Fitting an antibody Fv to a bacterial DUF393 protein

This site on a bacterial DUF393 domain-containing protein mixes nonpolar side chains with charged residues and exposed backbone. A binder has to cover the greasy parts without leaving buried polar groups short of partners.

Target sequence: MKPVLIYDHNCAFCRRWVARFKRWDRRDAVALLPLQDPAAPGLARRGVEELRKAVHLVTSDGRVFSGARAVREVCRYLPGGRLIRLCFSLPGVMPLAERAYGWISRRYGPVKD

Starting Fv: VH: QVQLVESGGGVVQPGRSLRLSCAASGFTDSPYPIHWVRQAPGKGLEWVAVIIILSGSTSYIESVKGRFTISRDNSKNTLYLQMNSLRVEDTAVYYCALYIIGGGLGFSNWGQGTLVTVSS VL: DVVMTQSPLSLAVTLGQPASISCRSTQSLLVYNGVSALNWFQQRPGQSPRRLIYKASERDSGVPDRFSGSESGTDFTLKISRVEAEDVGLYYCMQAVTEPFTFGQGTKVEIK

Predicted complex (target, then binder):
């Protein structure tokens, strides 16, 4: 089963990021799902509010990652992404990536309720 | 390419149980919701239930909650709809329908249907 | 629940003439970025349903180009530009915005 990346389609930054991701995912190894799709909450076992806060990756075995961790995990499915994922294993890299993700999310944020 | 085949329909008395099967074949690696939709004779279509295979999440229309249960066979792409405490108004052709994630926000494929008749 | 209302419920059409079926919802079917979760299905006599249109206006694979869908607000239309004998059957609209997914009452198309 393909892993599924759940993103906010009402967010312009998120749409541009997903477009770049889609071009990088040449093998079509990761399915894309807007959080607005009625299948998204059930697939992730998360409420819409939680899905809106960050990107989510649902792996082929049903594990769910969010935010920077989702970005790290999705890299394993992309050309050259194993090297990028390995870099996240370096000390301090994940805490920095999580802070960067938080800043980007607040700066370019999801649609206001 | 994708085929859905329902089976297990028949005639039963009110209050009894029946189990339907939905056998799915021809899938790629996409995580897919499978839905049950029914059509009473001479009537329109009614959504009944869904299971999301990957997560195991289920949802049901209110009129069947507590009576109908979806389960799956992990060794095959076969889903079951266990129908307990059947009522005359449950008489219908039951279809399974495929919701492909990223496939258009609706049902892309339907099975041929299986008839369930609940009568005394 | 979202109520879907079709009109007409029955339609008799001369071969080669256009047909138009309306579907109205009680709420917006917009899911994201201008995309409406509205499907049209065809059910030929004795057969299971078949998807014709998804996202209100996108023709499914293998569907003849005489079928088209359009939308205006909460009003949706399925058009058949030239009805053929094989187009006889029932037509349903369905919303897939929120569970439970709901269908219109159906429109029976016949050749007169």
């Amino acid at each position: 089963m393909k892993p599924v990346l759940i993103y906010d389609h009402n967010c312009a930054f998120c749409r541009r990021w997903v477009a770049r991701f889609k071009r990088w995912d040449r093998r079509d190894a990761v399915a894309l799902l807007p959080l607005q799709d009625p299948a998204a909450p059930g697939l992730a076992r998360r409420g819409v509010e939680e899905l809106r806060k960050a990107v989510h990756l649902v792996t082929s075995d049903g594990r769910v990652f969010s935010g920077a961790r989702a970005v790290r995990e999705v890299c394993r499915y992309l050309p050259g992404g194993r090297l990028i994922r390995l870099c996240f294993s370096l000390p301090g890299v994940m805490p920095l990536a999580e802070r960067a993700y938080g800043w980007i999310s607040r700066r370019y944020g999801p649609v206001k309720d | 390419q994708v085929q859905l085949v329902e089976s297990g329909g028949g005639v039963v008395q009110p209050g009894r149980s029946l189990r339907l099967s939905c056998a799915a074949s021809g899938f790629t690696d996409s995580p897919y919701p499978i839905h049950w939709v029914r059509q009473a004779p001479g009537k329109g279509l009614e959504w009944v239930a869904v299971i999301i295979i990957l997560s195991g999440s289920t949802s049901y229309i209110e009129s069947v909650k507590g009576r109908f249960t979806i389960s799956r066979d992990n060794s095959k792409n076969t889903l079951y709809l266990q129908m307990n405490s059947l009522r005359v108004e449950d008489t219908a052709v039951y279809y399974c329908a495929l919701y492909i994630i990223g496939g258009g926000l609706g049902f892309s494929n339907w099975g041929q249907g299986t008839l369930v008749t609940v009568s005394s | 629940d979202v109520v879907m209302t079709q009109s007409p419920l029955s339609l008799a059409v001369t071969l080669g003439q256009p047909a138009s079926i309306s579907c109205r919802s009680t709420q917006s079917l917009l899911v994201y970025n201008g995309v409406s979760a509205l499907n049209w299905f065809q059910q030929r006599p004795g057969q299971s349903p078949r998807r014709l249109i998804y996202k209100a206006s996108e023709r499914d694979s293998g569907v003849p180009d005489r079928f088209s869908g359009s939308e205006s607000g909460t009003d949706f239309t399925l058009k058949i530009s030239r009805v053929e004998a094989e187009d006889v059957g029932l037509y349903y609209c369905m919303q897939a915005v929120t569970e439970p997914f709901t269908f219109g009452q159906g429109t029976k198309v016949e050749i007169k």

Heavy- and light-chain residues carry H: and L:, numbered sequentially along each chain, and unprefixed residues are the target's. All structures and binding outcomes here are computed, not measured. Each round builds on the current lead, initially the starting Fv, and is compared with it.

Round 1 combines H:Ser55→Val, L:Asn33→Tyr, L:Val97→Tyr and L:Phe101→Thr. The serine, in CDR-H2, hydrogen-bonds to the Gly42 backbone and to Arg45, the asparagine meets His9 and Asn10, and the other two lie by Pro38. The variant scores far below the lead, with no reliable pose. Valine lacks serine's hydroxyl, which may contribute.

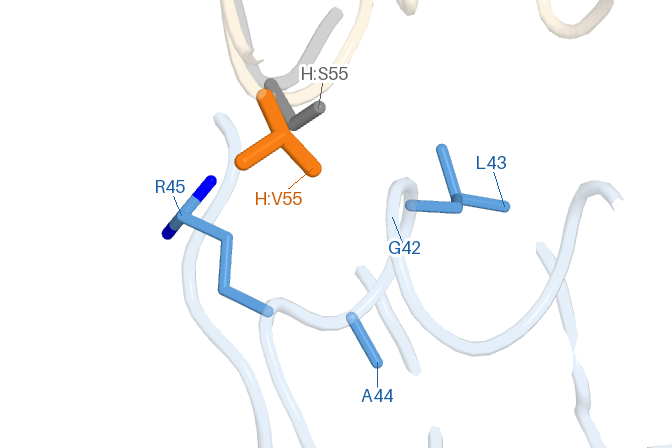
H:Ser55→Val overlaid on the earlier pose near Gly42, Leu43 and Arg45, with the old side chain gray, the new orange and the target blue. Dashes in these pictures mark polar contacts in a single prediction; the text follows the consensus of the predictions, so the two can differ.

Round 2 tries H:Ser30→Glu, where the CDR-H1 serine grazes Met1, and L:Ser36→Tyr, at a position without steady contact. Predicted affinity increases, and this becomes the current lead. H:Glu30 forms a salt bridge with Lys2, the likelier source of the gain, since the tyrosine makes no lasting contact.

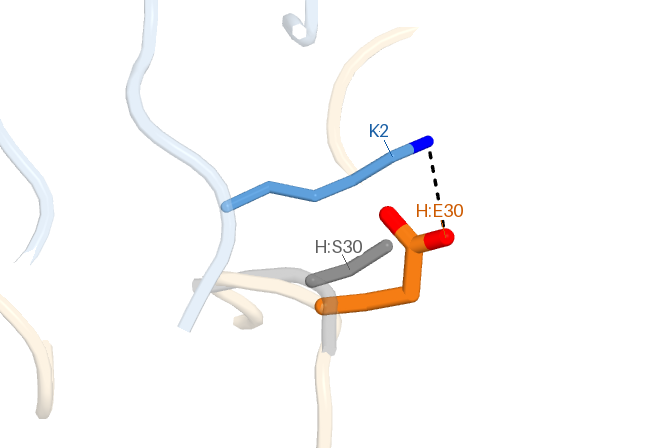
H:Ser30→Glu beside Lys2.

Round 3 makes H:Asp29→Asn, H:Ile52→Ser, H:Ser55→Gly and H:Ser57→Asn. The aspartate pairs backbone to backbone with Lys2, while the others cover Gly42 and its surroundings, the isoleucine reaching Ala39 and Leu43. Predicted affinity decreases sharply, and no dependable pose emerges. Stripping both nonpolar bulk and a hydroxyl from CDR-H2 plausibly undoes its grip.

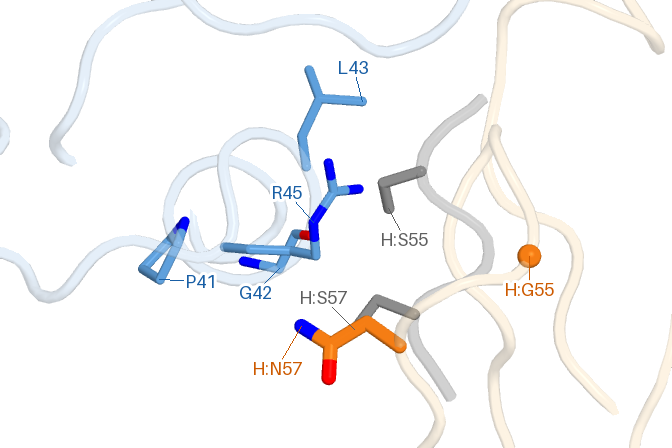
H:Ser55→Gly and H:Ser57→Asn overlaid on the earlier pose near Gly42, Leu43 and Arg45.

Round 4 brings H:Thr28→Asn, H:Leu54→Ile, L:Val31→Thr and L:Ala96→Thr. H:Thr28 has no steady partner, the leucine lies against Met1, Leu43, Val58 and Ser60, the valine meets Gln36, and the alanine brushes Pro38. This design scores far below the lead. Its placement is too uncertain to implicate any one replacement.

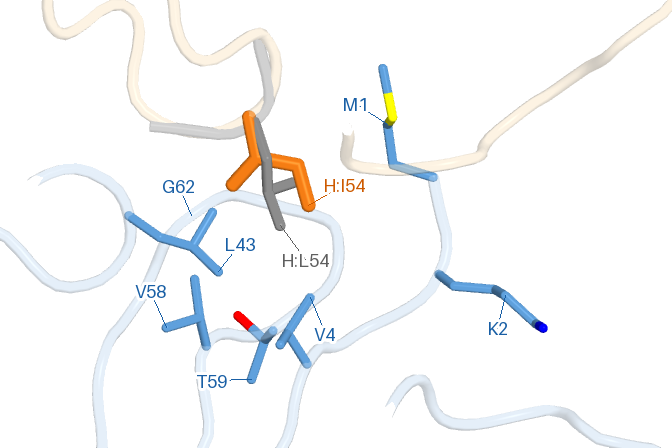
H:Leu54→Ile overlaid on the earlier pose among Met1, Leu43 and Val58.

Round 5 pairs H:Asp29→Thr, at the backbone link to Lys2, with L:Tyr32→Phe, whose CDR-L1 ring rests on His9, Pro34 and Gln36. The decrease in predicted affinity is large, and the pose is unresolved. Branching at H:29 or the missing tyrosine hydroxyl could be responsible.

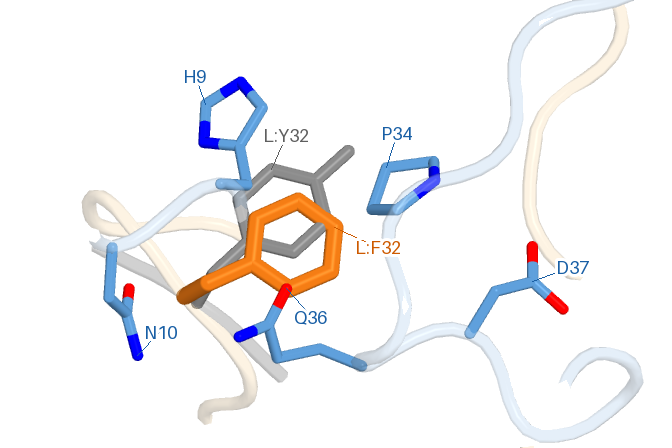
L:Tyr32→Phe overlaid on the earlier pose near His9, Pro34 and Gln36.

Round 6 introduces L:Asn33→Glu, L:Ala37→Gly, L:Ala96→Ser and L:Val97→Arg. The asparagine skims Asn10, L:Ala37 has no regular contact, and the CDR-L3 pair just reach Pro38. The variant scores above the lead and replaces it. The new residues touch little, with the arginine grazing Gln36 and Pro38, but H:Pro31 now meets Lys2, H:Tyr32 meets Met1, and H:Glu30 nears the like-charged Asp28. The contacts offer no clear explanation.

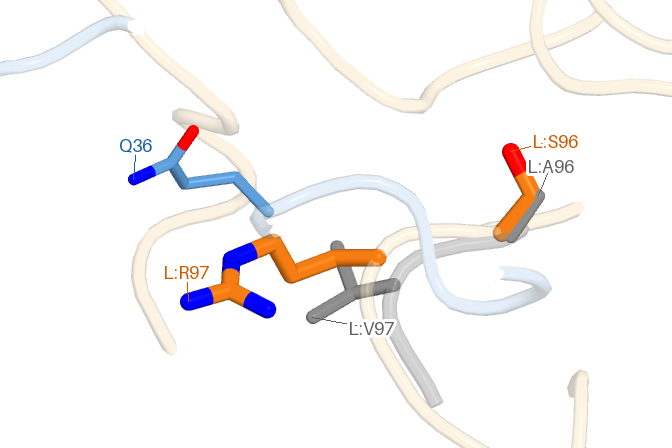
L:Val97→Arg and L:Ala96→Ser, shown with Gln36.

Round 7 tests H:Asp29→Glu, H:Ser55→Gly, L:Val31→Ile and L:Phe101→Tyr, at residues touching Lys2, Gly42 through Arg45, Gln36 and Pro38, respectively. Predicted affinity decreases steeply. The glutamate keeps the backbone bond and the isoleucine keeps Gln36, but glycine gives up the serine's hydrogen bonds and tyrosine hardly reaches Pro38. H:Glu30 and H:Pro31 also stop packing against Lys2, so several losses probably add up.

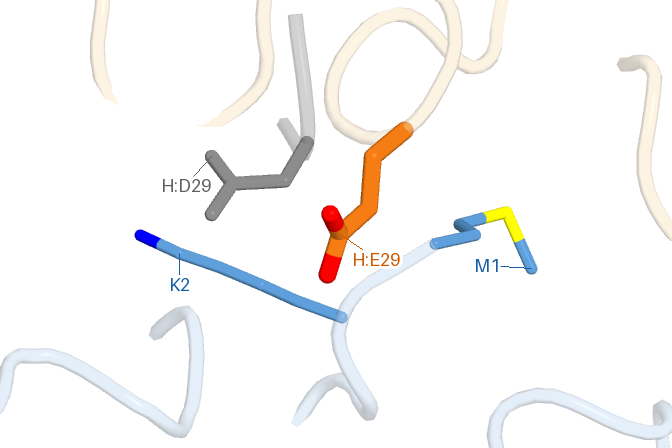
H:Asp29→Glu beside Met1 and Lys2.

In round 8, H:Leu54→Arg alters the contact with Leu43, Val58 and Ser60, and H:Tyr99→Val replaces CDR-H3's hydrogen-bond partner for Asp37. The pair scores far below the lead, without a trustworthy pose. A charge on a largely nonpolar patch and the loss of that bond are both plausible costs.

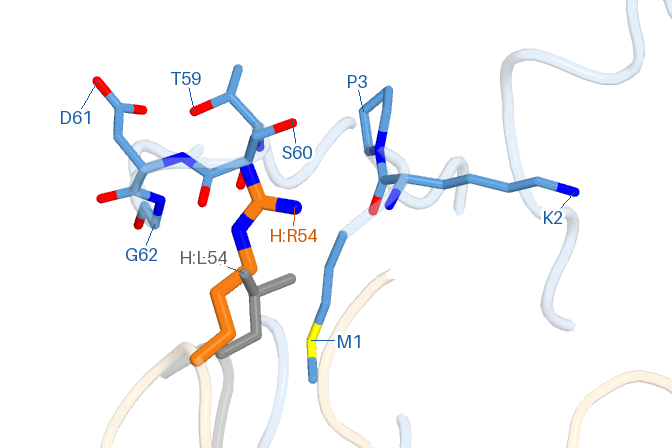
H:Leu54→Arg overlaid on the earlier pose near Met1, Ser60 and Gly62.

Round 9 makes H:Asp29→Trp and H:Glu30→Trp at the residues holding Lys2, L:Tyr32→Ser over His9 and Pro34, and L:Arg97→Val beside Gln36 and Pro38. A large decrease in predicted affinity follows, and the complex cannot be placed with confidence. These replacements remove a salt bridge and an aromatic contact together, and may crowd the target's N-terminus.

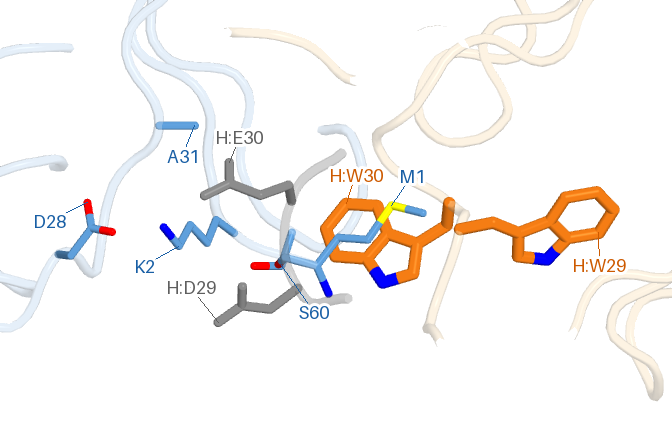
H:Glu30→Trp and H:Asp29→Trp overlaid on the earlier pose near Met1, Lys2 and Asp28.

Round 10 couples H:Pro33→Ala, where proline grazes Ala39, with H:Leu54→Ile, on Leu43, Val58 and Ser60. It scores above the lead, and both replacements are carried forward. H:Ile54 packs against Met1 and Leu43, and H:Ile101 gains Ala39 and Leu43, although H:Pro31 and H:Tyr99 lose some packing. Removing the proline may let CDR-H3 settle onto the helix. Isoleucine evidently can fit at H:54, so round 4 probably reflects its companions or the different background.

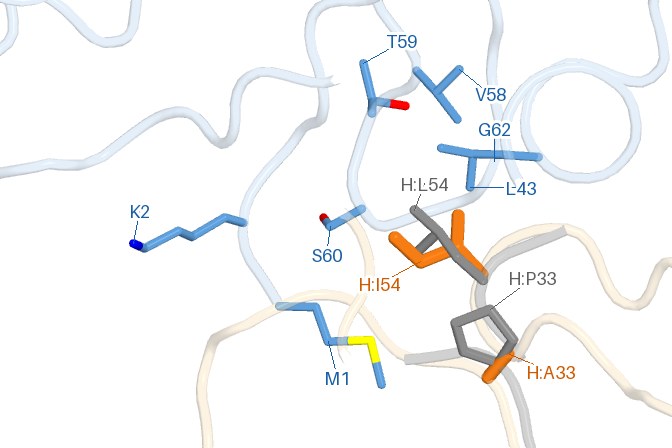
H:Leu54→Ile and H:Pro33→Ala, shown with Met1, Leu43 and Val58.

Round 11 tries H:Pro31→Asn, over Val4 and Ala31, and H:Tyr32→Arg, on Met1. Predicted affinity is essentially unchanged, and the lead stands. Arginine keeps Met1 and asparagine hydrogen-bonds to the Lys2 backbone, but the H:Glu30 salt bridge disappears, perhaps an even trade.

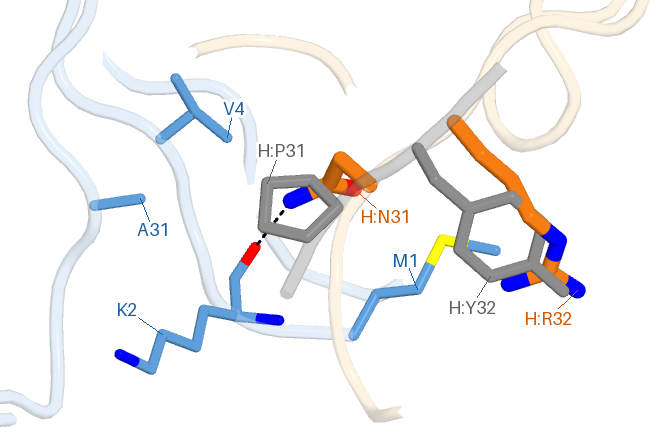
H:Pro31→Asn and H:Tyr32→Arg near Met1, Lys2 and Val4.

Round 12 combines H:Ser55→Arg, at the hydrogen bond to Gly42, with L:Phe101→Gln, on Pro38. The result scores below the lead. Arginine bonds to the Leu43 and Gly62 backbones but sits close to the positive Arg45, while glutamine leaves Pro38 and both H:Ile52 and H:Ile101 lose Ala39. Repulsion and lost packing may outweigh the new bonds.

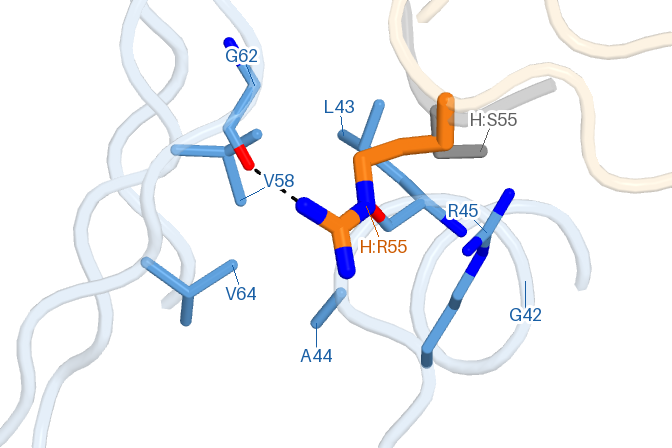
H:Ser55→Arg near Leu43, Arg45 and Gly62.

Round 13 makes H:Asp29→Trp and L:Phe101→Trp, at the Lys2 and Pro38 contacts. Predicted affinity decreases greatly. The pose shifts, with H:Trp29 spread over Met1, Lys2 and Pro3 and L:Trp101 out of steady contact. The backbone bond and salt bridge to Lys2 are both gone, suggesting that the extra bulk displaces the Fv.

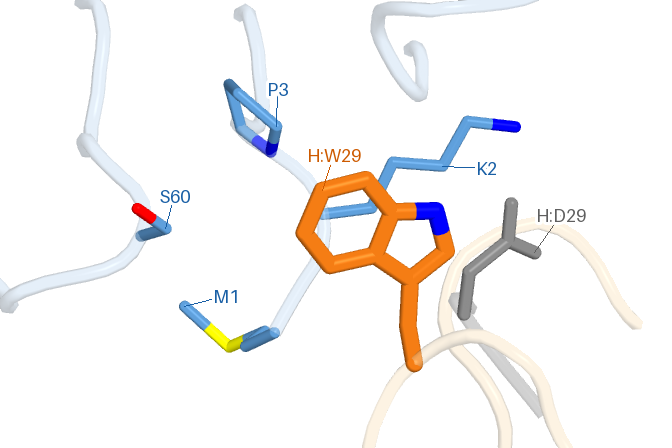
H:Asp29→Trp against Met1, Lys2 and Pro3.

Round 14 takes H:Ser55→Met, again at Gly42, with H:Leu105→Asn, where leucine leans on Asp37. The variant scores below the lead. Methionine retains Leu43 and Arg45 and adds Gly62, but cannot make the hydroxyl's bond, and asparagine loses Asp37. New hydrogen bonds from H:Ser57 to Gly42 and Arg45 apparently do not compensate.

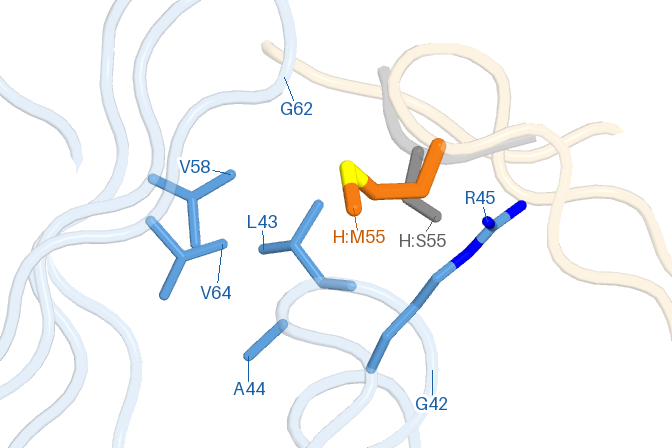
H:Ser55→Met near Gly42, Leu43 and Arg45.

Round 15 pairs H:Tyr99→Arg, at the hydrogen bond to Asp37, with L:Phe101→Pro, on Pro38. It scores level with the lead, which is kept. Arginine forms a salt bridge with Asp37, and H:Leu105 picks up Pro38 as the proline lets go. These gains may offset H:Ile101's loss of Ala39 and Leu43.

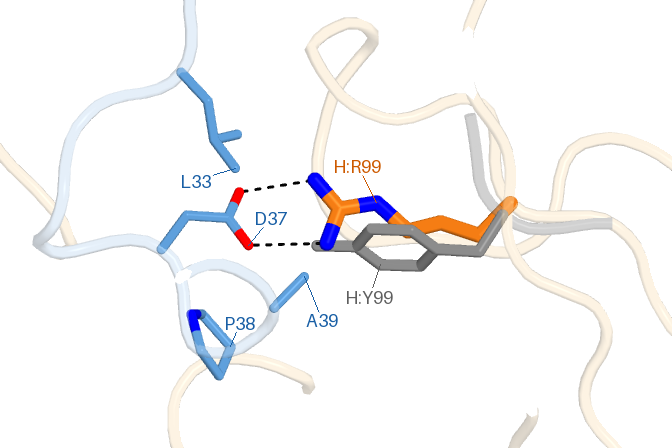
H:Tyr99→Arg beside Asp37 and Pro38.

Round 16 repeats H:Tyr99→Arg opposite Asp37, now with H:Asp29→Ser at Lys2. Predicted affinity holds about steady, so neither is adopted. The Asp37 salt bridge returns, some nearby packing is lost, and serine preserves the backbone bond to Lys2. The carboxylate at H:29 therefore seems dispensable here.

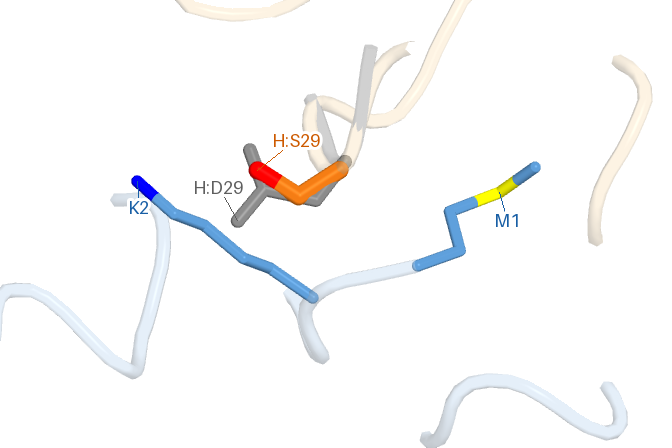
H:Asp29→Ser beside Met1 and Lys2.

Round 17 makes H:Gly56→Met, H:Gly102→Tyr, H:Leu105→Met and L:Arg97→Gly. H:Gly56 skims Arg45, H:Gly102 grazes Leu32, Leu33 and Asp37, the leucine rests on Asp37, and the arginine brushes Gln36 and Pro38. Predicted affinity decreases. Tyrosine reaches Ala31 and H:Met105 keeps Asp37, while H:Met56 finds no steady partner and L:Gly97 only grazes Pro38. The contacts do not account for the decline, though the loops may need their glycines' flexibility.

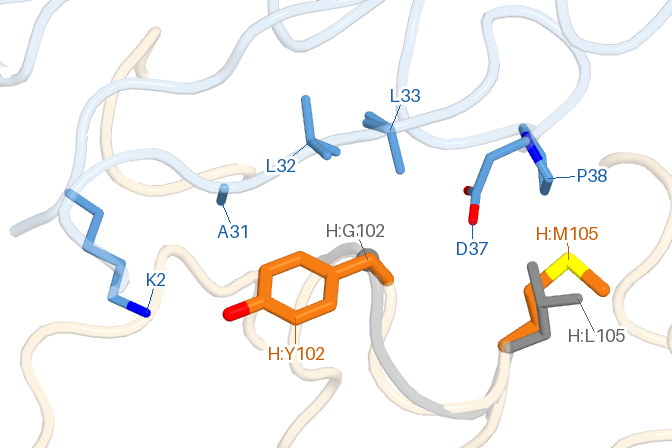
H:Gly102→Tyr and H:Leu105→Met near Ala31, Leu33 and Asp37.

The best design is the one from round 10, which scores far above the start and has a confidently predicted interface. It carries H:Ser30→Glu, H:Pro33→Ala, H:Leu54→Ile, L:Asn33→Glu, L:Ser36→Tyr, L:Ala37→Gly, L:Ala96→Ser and L:Val97→Arg.

Its sequence: VH: QVQLVESGGGVVQPGRSLRLSCAASGFTDEPYAIHWVRQAPGKGLEWVAVIIIISGSTSYIESVKGRFTISRDNSKNTLYLQMNSLRVEDTAVYYCALYIIGGGLGFSNWGQGTLVTVSS VL: DVVMTQSPLSLAVTLGQPASISCRSTQSLLVYEGVYGLNWFQQRPGQSPRRLIYKASERDSGVPDRFSGSESGTDFTLKISRVEAEDVGLYYCMQSRTEPFTFGQGTKVEIK

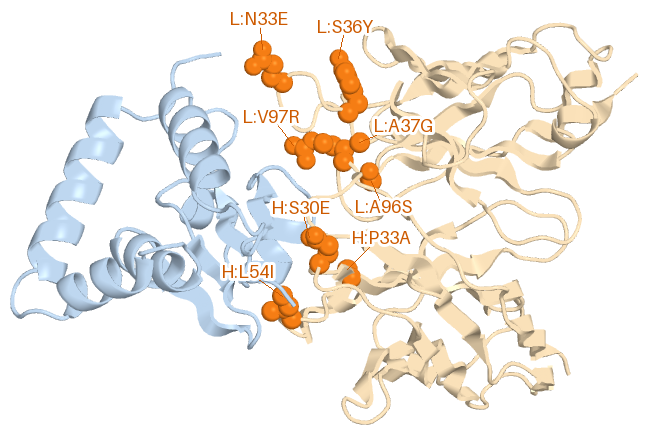
The whole final complex, with the target pale blue, the binder pale orange and side chains that differ from the start as orange spheres.

Since no replacement is tested alone, the lessons are inferences. At the target's N-terminus, the predictions favor aspartate or serine at H:29, pairing with the Lys2 backbone, and glutamate at H:30 for the lysine's charge. They favor aliphatic side chains at H:52, H:54 and H:101 over Ala39, Leu43 and Met1, with serine at H:55 to bond to Gly42. Asp37 suits a hydrogen-bond donor at H:99, either tyrosine or arginine, with leucine alongside at H:105. The light chain contributes L:Val31 on Gln36, L:Tyr32 on His9 and Pro34, and L:Phe101 on Pro38, though that phenylalanine can be lost without net cost in one combination.

The predictions disfavor combinations that put tryptophan at H:29, place a positive charge at H:54 or H:55, or strip side chains from CDR-H2. Every variant that replaces H:Ser55 or L:Tyr32 scores below its lead, so both are best left in place.